The target is a GntR family transcriptional regulator from Erysipelotrichales.

Target sequence: MKIDINNSTPIYEQIYKQLLEYITTGLMQANDKLPSVRELSSSIHINPNTVVKAYRLLEEQGFIYSLPGKGSFVSSKQNVQTKLFLQQINELSLEIVNKSKYIGMNFEELCQLLKQTWEDK

Starting minibinder: SEEAEREAEQQVVQLWLQFIEQVRAILRRAARDGLSEEEVQRLIRRARADYPRAVRRVRRRARQQ

Predicted complex (target, then binder):
């Protein structure tokens, strides 16, 4: 794992992004155990609280789960895929709104278009 | 000792990163050579069996020092 202290990206976010890559690309699978906070912080020479922050963010988003006394583990494949789709839907929704407003569509016209698309699939 | 424990913690993470790279290599080979999903999972399962054994050995040695 590569951490750049001089990067403008916070260290916890660099940890989070690399772990998220392992999970979402299938390099880590459901129920795989992550290194402990102590092990990871010791290996990359950072404050344990920074690792805790990254692990907490992954857990809040449903990519990992914790078992008291046993550690942190990758969530089931269904949970990971659902969270990934929700993030993608949010991004696409912003694009839809921006383009709709640009061409002068009102909200009701956009809702009708989405309803028709939903019913056609 | 504290030094032995710290060294073991770093070794565990190195083994974990090596395991990640093993899985990455398996997935690249599967894409290149058209391996079946069953063959891919067999290869990954073997890497998964070997990794925890190596971790337990590292942790046991550290406790004895």
């Amino acid at each position: 794992m590569k951490i750049d202290i001089n990067n403008s990206t916070p260290i916890y976010e660099q940890i989070y992004k690399q772990l998220l890559e392992y999970i979402t690309t299938g390099l880590m699978q459901a129920n795989d155990k992550l290194p402990s906070v102590r092990e990871l912080s010791s290996s990359i020479h950072i404050n344990p609280n920074t690792v805790v922050k990254a692990y907490r963010l992954l857990e809040e988003q449903g990519f990992i789960y914790s078992l008291p006394g046993k550690g942190s583990f990758v969530s089931s494949k269904q949970n990971v895929q659902t969270k990934l789709f929700l993030q993608q839907i949010n991004e696409l929704s912003l694009e839809i709104v921006n383009k709709s407003k640009y061409i002068g569509m009102n909200f009701e016209e956009l809702c009708q278009l989405l309803k028709q698309t939903w019913e056609d699939k | 000792s504290e030094e032995a424990e710290r060294e073991a913690e770093q070794q565990v993470v190195q083994l974990w990163l090596q395991f990640i790279e093993q899985v990455r290599a398996i997935l690249r080979r599967a894409a290149r050579d058209g391996l079946s999903e069953e063959e891919v999972q067999r290869l990954i399962r073997r890497a998964r069996a070997d990794y925890p054994r190596a971790v337990r050995r590292v942790r046991r040695r550290a406790r004895q020092q």

Every structure and binding effect described here is a computer prediction, with no laboratory measurement behind it.

## Mutant 1

We begin by giving the binder Glu9→Asp, Arg24→Val, Leu27→Val and Arg48→Val, and predicted affinity falls sharply. The mutant cannot be placed reliably, so we have only the old contacts to go on. The two arginines form salt bridges with the target's Glu21 and Asp32, which valine cannot supply. That is a plausible cost.

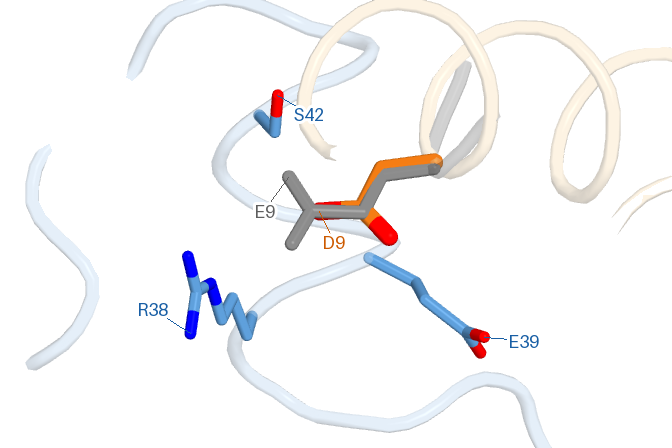
Glu9→Asp, overlaid on the starting pose near target Arg38, Glu39 and Ser42, with the old side chain gray, the new one orange and target residues blue. Only one of the repeated predictions is pictured each time, with dashes for its possible hydrogen bonds; a bond that most other predictions lack is treated as absent in the text.

## Mutant 2

Back on the starting design, we try Leu17→Phe and Leu27→Phe. Predicted binding is improved. Phe17 keeps leucine's contact with target Met1 and also reaches Ile44, while Phe27 rests against target Gly26 and Leu27, where leucine only skims the surface. The larger rings probably fill space better, and both enter our baseline, the best design so far.

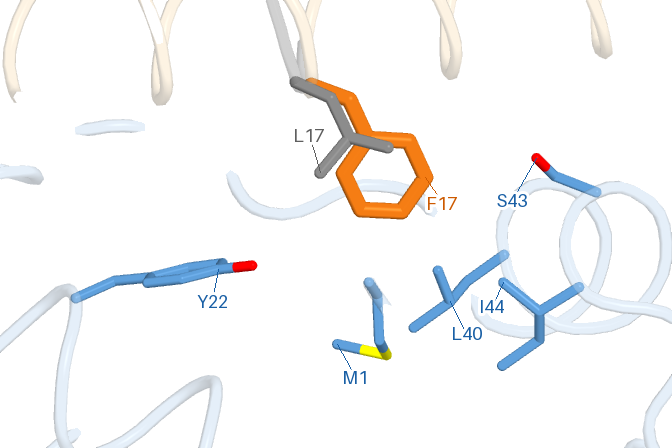
Leu17→Phe among target Met1, Tyr22, Leu40, Ser43 and Ile44.

## Mutant 3

Adding Glu9→Asp, Phe19→Tyr and Pro52→Gln makes a design that is superior by the score. The shorter acid preserves the salt bridge to target Arg38, and tyrosine's hydroxyl turns a marginal contact into a hydrogen bond with target Asp32. Position 52 stays off the interface. The new bond is a tempting explanation, though we cannot separate the three mutations. All join the baseline.

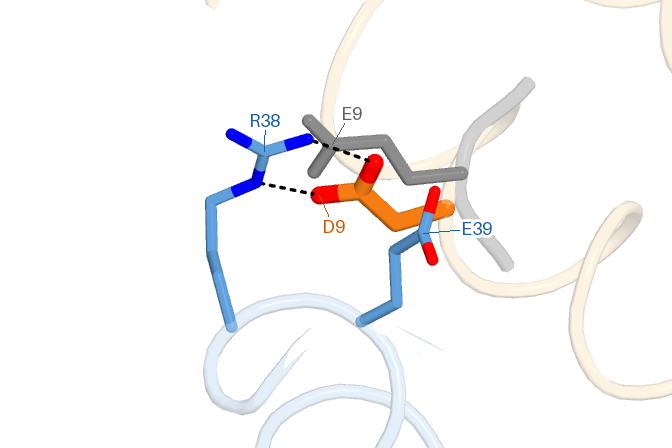
Glu9→Asp beside target Arg38 and Glu39.

## Mutant 4

With Asp9→Lys, Ile20→Leu, Arg24→Ile and Arg48→Ser, predicted binding is greatly reduced. Lysine puts a positive charge beside target Arg38, ending that salt bridge, and Ser48 offers target Asp32 only a hydrogen bond in place of a charge pair. Leu20 also loses isoleucine's contact with target Met28, so both electrostatics and fit may suffer.

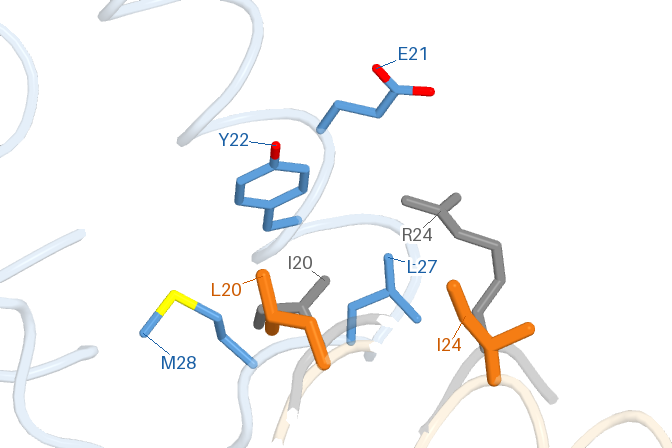
Ile20→Leu and Arg24→Ile with target Glu21, Tyr22, Leu27 and Met28.

## Mutant 5

Next come Arg24→Ala, Ile44→Arg and Arg59→Pro, which leave predicted binding essentially unchanged. Ala24 nearly lets go of target Leu27, and Pro59 gives up the salt bridge to target Glu39. However, Arg44 hydrogen-bonds to the target backbone at Gly26 and Leu27, and the binder's Arg60 takes over the lost bridge. Gains and losses may cancel. We keep the baseline.

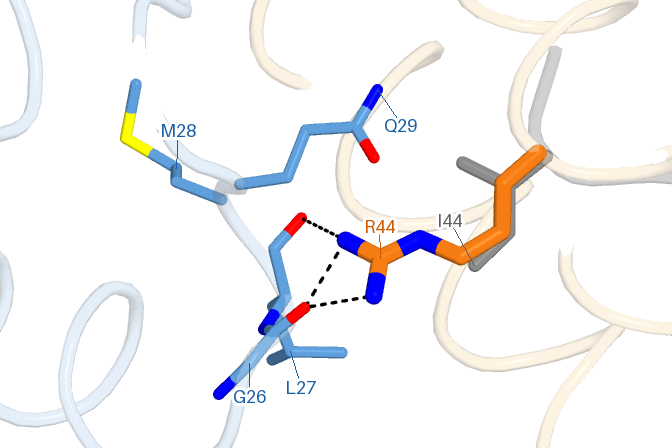
Ile44→Arg alongside target Gly26, Leu27, Met28 and Gln29.

## Mutant 6

Now take Asp9→Ser, Tyr19→Trp, Ile44→Val and Arg48→Leu. This mutant is far inferior by the score. The target's Arg38 loses its acidic partner, and its Asp32 loses both the tyrosine hydrogen bond and the arginine salt bridge. Trp19 does lie against target Met28 and Asp32, but that packing apparently cannot compensate.

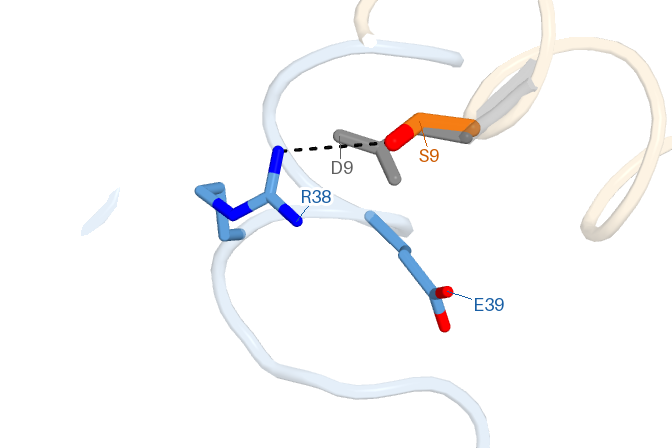
Asp9→Ser near target Arg38 and Glu39.

## Mutant 7

When we combine Asp9→Glu, Val13→Ile and Val23→Arg, predicted affinity falls. Yet Glu9 still pairs with target Arg38, Ile13 additionally reaches target Pro35, and Arg23 adds hydrogen bonds to the target's loop at Gly26, Leu27 and Gln29. The binder's Ile44 slips off that glutamine, but the contacts do not really explain the decline.

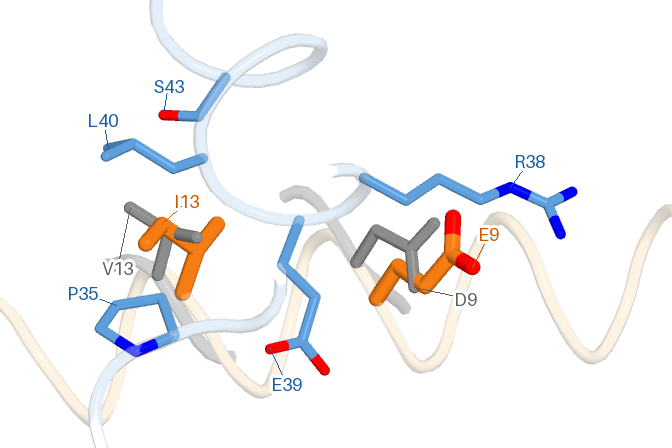
Val13→Ile and Asp9→Glu with target Pro35, Arg38, Glu39, Leu40 and Ser43.

## Mutant 8

Asp9→Thr, Phe27→Val and Arg59→Gln together make predicted affinity fall steeply. The neutral replacements at 9 and 59 remove the salt bridges to the target's neighbouring Arg38 and Glu39. Valine, meanwhile, hardly reaches the target loop that phenylalanine covers. Any of these losses could contribute.

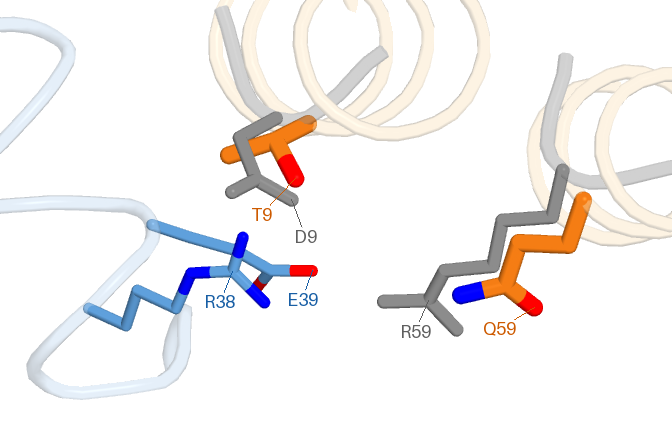
Asp9→Thr and Arg59→Gln beside target Arg38 and Glu39.

## Mutant 9

What about Val13→Ala with Gln22→Ala? Predicted binding is about the same. Valine touches target Glu39, Leu40 and Ser43, whereas alanine keeps only the first. Its neighbours may make up the difference: binder Gln10 hydrogen-bonds to the backbone of target Ser42, and binder Phe17 meets target Leu40. Position 22 has no lasting contact either way.

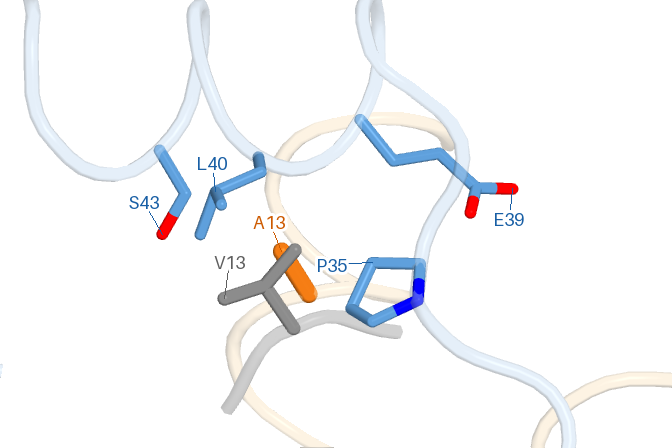
Val13→Ala facing target Pro35, Glu39, Leu40 and Ser43.

## Mutant 10

Pairing Arg6→Ile with Val13→Ala also leaves predicted binding practically unchanged. Position 6 gives up only a glancing contact with target Ser42. Ala13 now scarcely meets the target, but binder Gln10 and Phe17 make the same new contacts as before, suggesting that this patch can settle around a smaller residue.

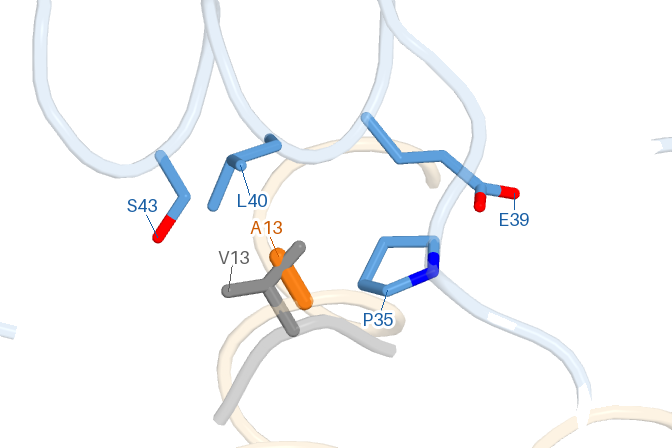
Val13→Ala with target Pro35, Glu39, Leu40 and Ser43.

## Mutant 11

The mutant carrying Asp9→Glu, Val13→Leu, Val23→Met and Phe27→Asn is inferior by the score. This time Glu9 misses the salt bridge to target Arg38, and Asn27 trades aromatic packing for a hydrogen bond to the backbone of target Thr25. Leu13 shifts from target Glu39 to Pro35, and Met23 adds target Gln29. The lost bridge and ring may outweigh those additions.

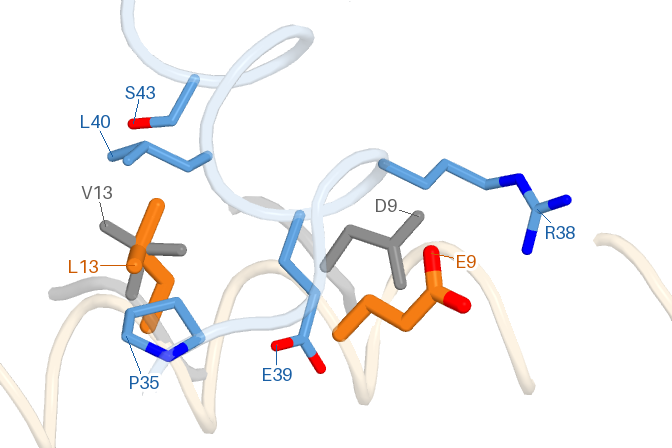
Val13→Leu and Asp9→Glu near target Pro35, Arg38, Glu39, Leu40 and Ser43.

## Mutant 12

Here we have Val13→Glu, Tyr19→Ser, Phe27→Ser and Arg59→Tyr, and predicted binding is severely reduced. No dependable complex emerges. From the baseline, we can infer that Glu13 would bring an acid close to target Glu39 just as that residue loses its arginine partner, while two small serines would struggle to replace the aromatic contacts.

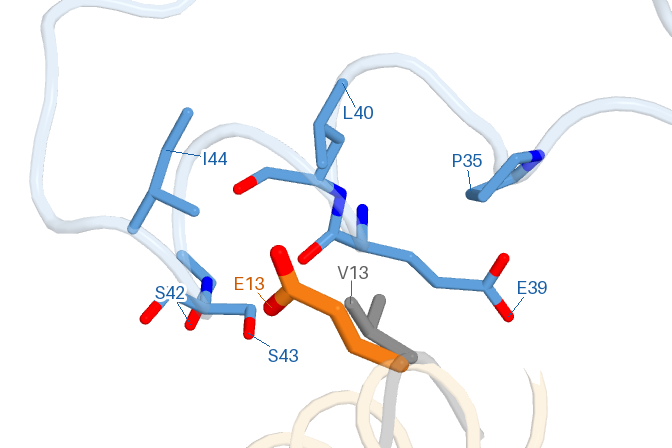
Val13→Glu, overlaid on the baseline pose among target Pro35, Glu39, Leu40, Ser42, Ser43 and Ile44.

## Mutant 13

With Val13→Ala and Glu38→Ala, predicted affinity holds roughly steady. Binder position 38 makes no stable contact before or after. Alanine at 13 again releases target Leu40 and Ser43, while binder Phe17 picks up target Leu40 and Ile44, perhaps compensating. The baseline is still mutant 3.

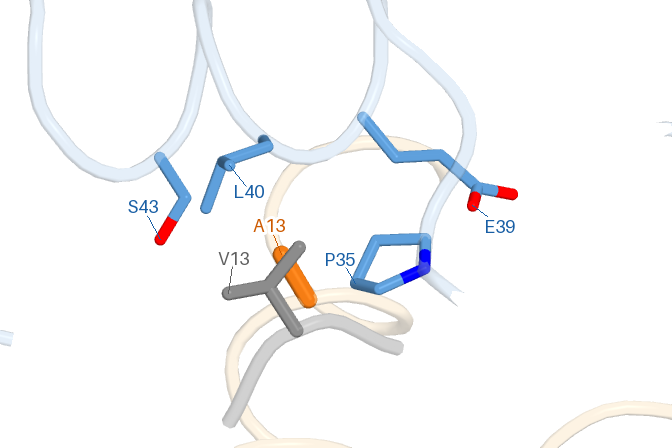
Val13→Ala beside target Pro35, Glu39, Leu40 and Ser43.

## Mutant 14

We turn to Trp16→Phe, Tyr19→Phe, Arg61→Tyr and Arg63→Ala. Predicted affinity rises, and all four pass into the baseline. Phe16 holds the target's hydrophobic Tyr22, Met28 and Pro35 but no longer reaches its Leu19. Binder Phe19 forfeits the hydrogen bond to target Asp32, so that bond is evidently dispensable here. Positions 61 and 63 remain off the interface.

The benefit may be indirect, since binder Phe17 now meets target Tyr22, binder Arg24 regains its bridge to target Glu21, and binder Gln41 hydrogen-bonds to target Gln29. No single mutation can take the credit.

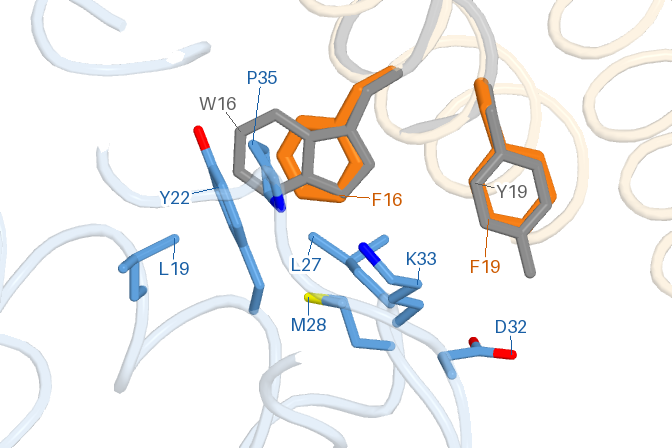
Trp16→Phe and Tyr19→Phe among target Leu19, Tyr22, Leu27, Met28, Asp32, Lys33 and Pro35.

## Mutant 15

On this baseline, Glu5→Gln and Ala31→Val reduce predicted binding. Gln5 gains a contact with target Arg38, while position 31 stays clear of the target. Elsewhere, the bridge between binder Arg24 and target Glu21 disappears, although the contacts alone leave the cause uncertain.

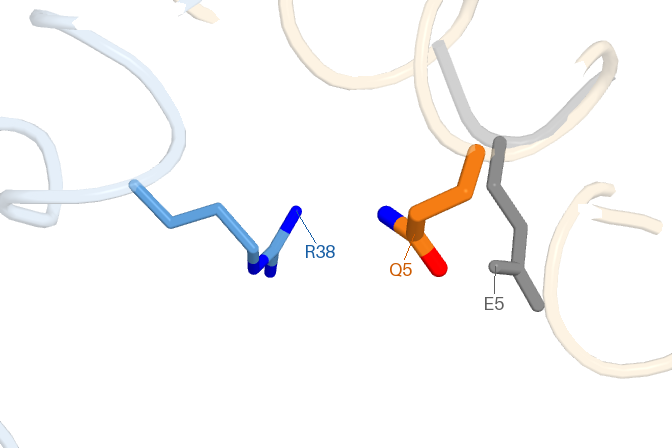
Glu5→Gln next to target Arg38.

## Mutant 16

Ala31→Val returns with Val55→Glu, and the result is markedly inferior by the score. Val31 still makes no steady contact, and binder Arg24 again loses its bridge. Position 55, previously uninvolved, now places a negative charge near target Glu39. Repulsion could explain why the drop exceeds the previous mutant's.

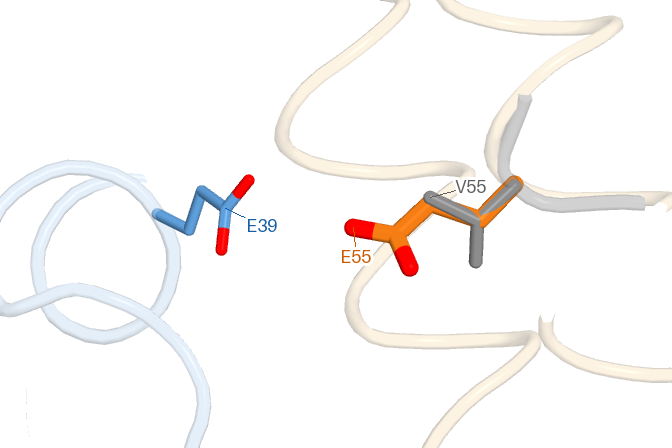
Val55→Glu near target Glu39.

## Mutant 17

Consider Asp9→Tyr, Ile20→Met and Ile44→Tyr: predicted affinity falls a long way. Met20 keeps isoleucine's partners, and Tyr44 even adds a hydrogen bond to target Asp32. Tyr9 spreads across target Arg38, Glu39 and Ser42 but cannot form aspartate's salt bridge, which makes it our leading suspect.

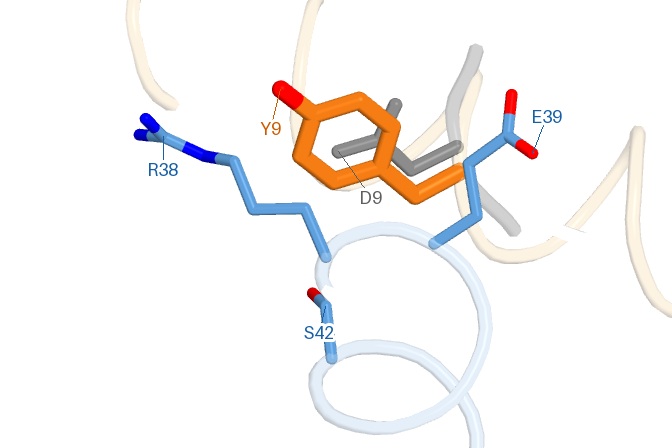
Asp9→Tyr with target Arg38, Glu39 and Ser42.

## Mutant 18

After Val13→Ala, Phe16→Trp, Arg28→Glu and Tyr51→Phe, predicted binding is virtually unchanged. Tryptophan recovers target Leu19, and alanine again sheds contacts as binder Gln10 engages target Ser42. Binder positions 28 and 51 stay out of contact. The bridge from binder Arg24 vanishes here too, so losing it need not bring a net penalty.

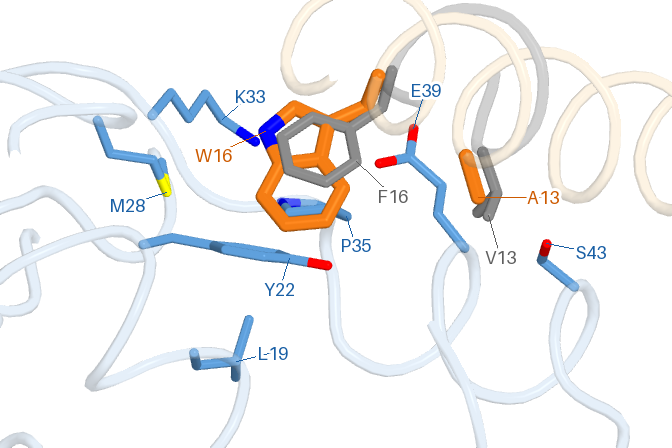
Phe16→Trp and Val13→Ala among target Leu19, Tyr22, Met28, Lys33, Pro35, Glu39 and Ser43.

## Mutant 19

With Arg6→Met, Phe17→Leu and Ile20→Glu, predicted binding is drastically reduced, and the modelled complex is too uncertain to read. In the baseline, Ile20 nestles against target Tyr22, Leu27 and Met28, and Phe17 against target Met1, Tyr22 and Leu40. Putting a charge into that greasy patch while removing a neighbouring ring is probably costly.

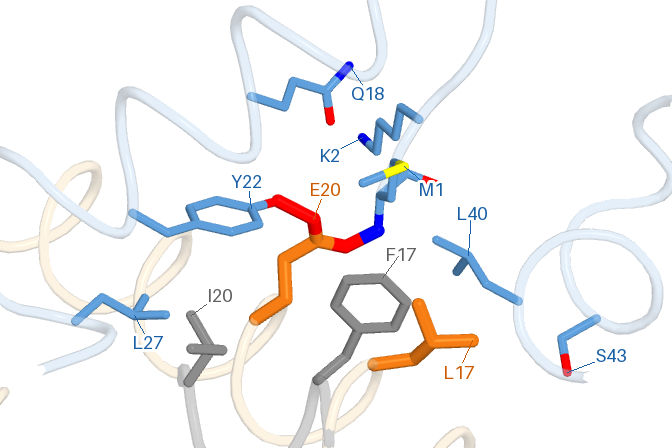
Ile20→Glu and Phe17→Leu with target Met1, Lys2, Gln18, Tyr22, Leu27, Leu40 and Ser43.

## What the predictions favor

Our best design is mutant 14, which builds on mutants 2 and 3 and is far superior to the start by the score. It carries Glu9→Asp, Trp16→Phe, Leu17→Phe, Leu27→Phe, Pro52→Gln, Arg61→Tyr and Arg63→Ala, with position 19 back at phenylalanine.

Final sequence: SEEAEREADQQVVQLFFQFIEQVRAIFRRAARDGLSEEEVQRLIRRARADYQRAVRRVRRYAAQQ

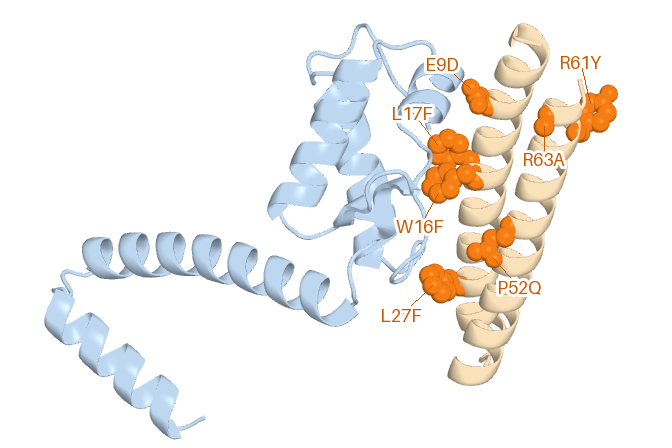
The whole final complex, with the target pale blue, the binder pale orange and side chains that differ from the start as orange spheres.

The predictions favor a hydrophobic face on the binder's first helix: aromatic rings at 16, 17 and 27, with Ile20 and Val23, covering the target around Tyr22, Leu27, Met28 and Pro35. Binder position 13 accepts valine or alanine, and position 19 phenylalanine or tyrosine.

Around that face they favor complementary charges, with binder Asp9 opposite target Arg38, and binder arginines at 48 and 59 opposite target Asp32 and Glu39. The bridge from binder Arg24 to target Glu21 seems more optional.

Because the mutations come in groups, the warnings are inferences. Avoid removing the acid at binder position 9, shrinking the ring at 27, replacing Arg48, or introducing acids at 13, 20 or 55. Extra contacts alone do not reliably raise predicted affinity; this target appears to want its hydrophobic patch covered and the surrounding charges matched.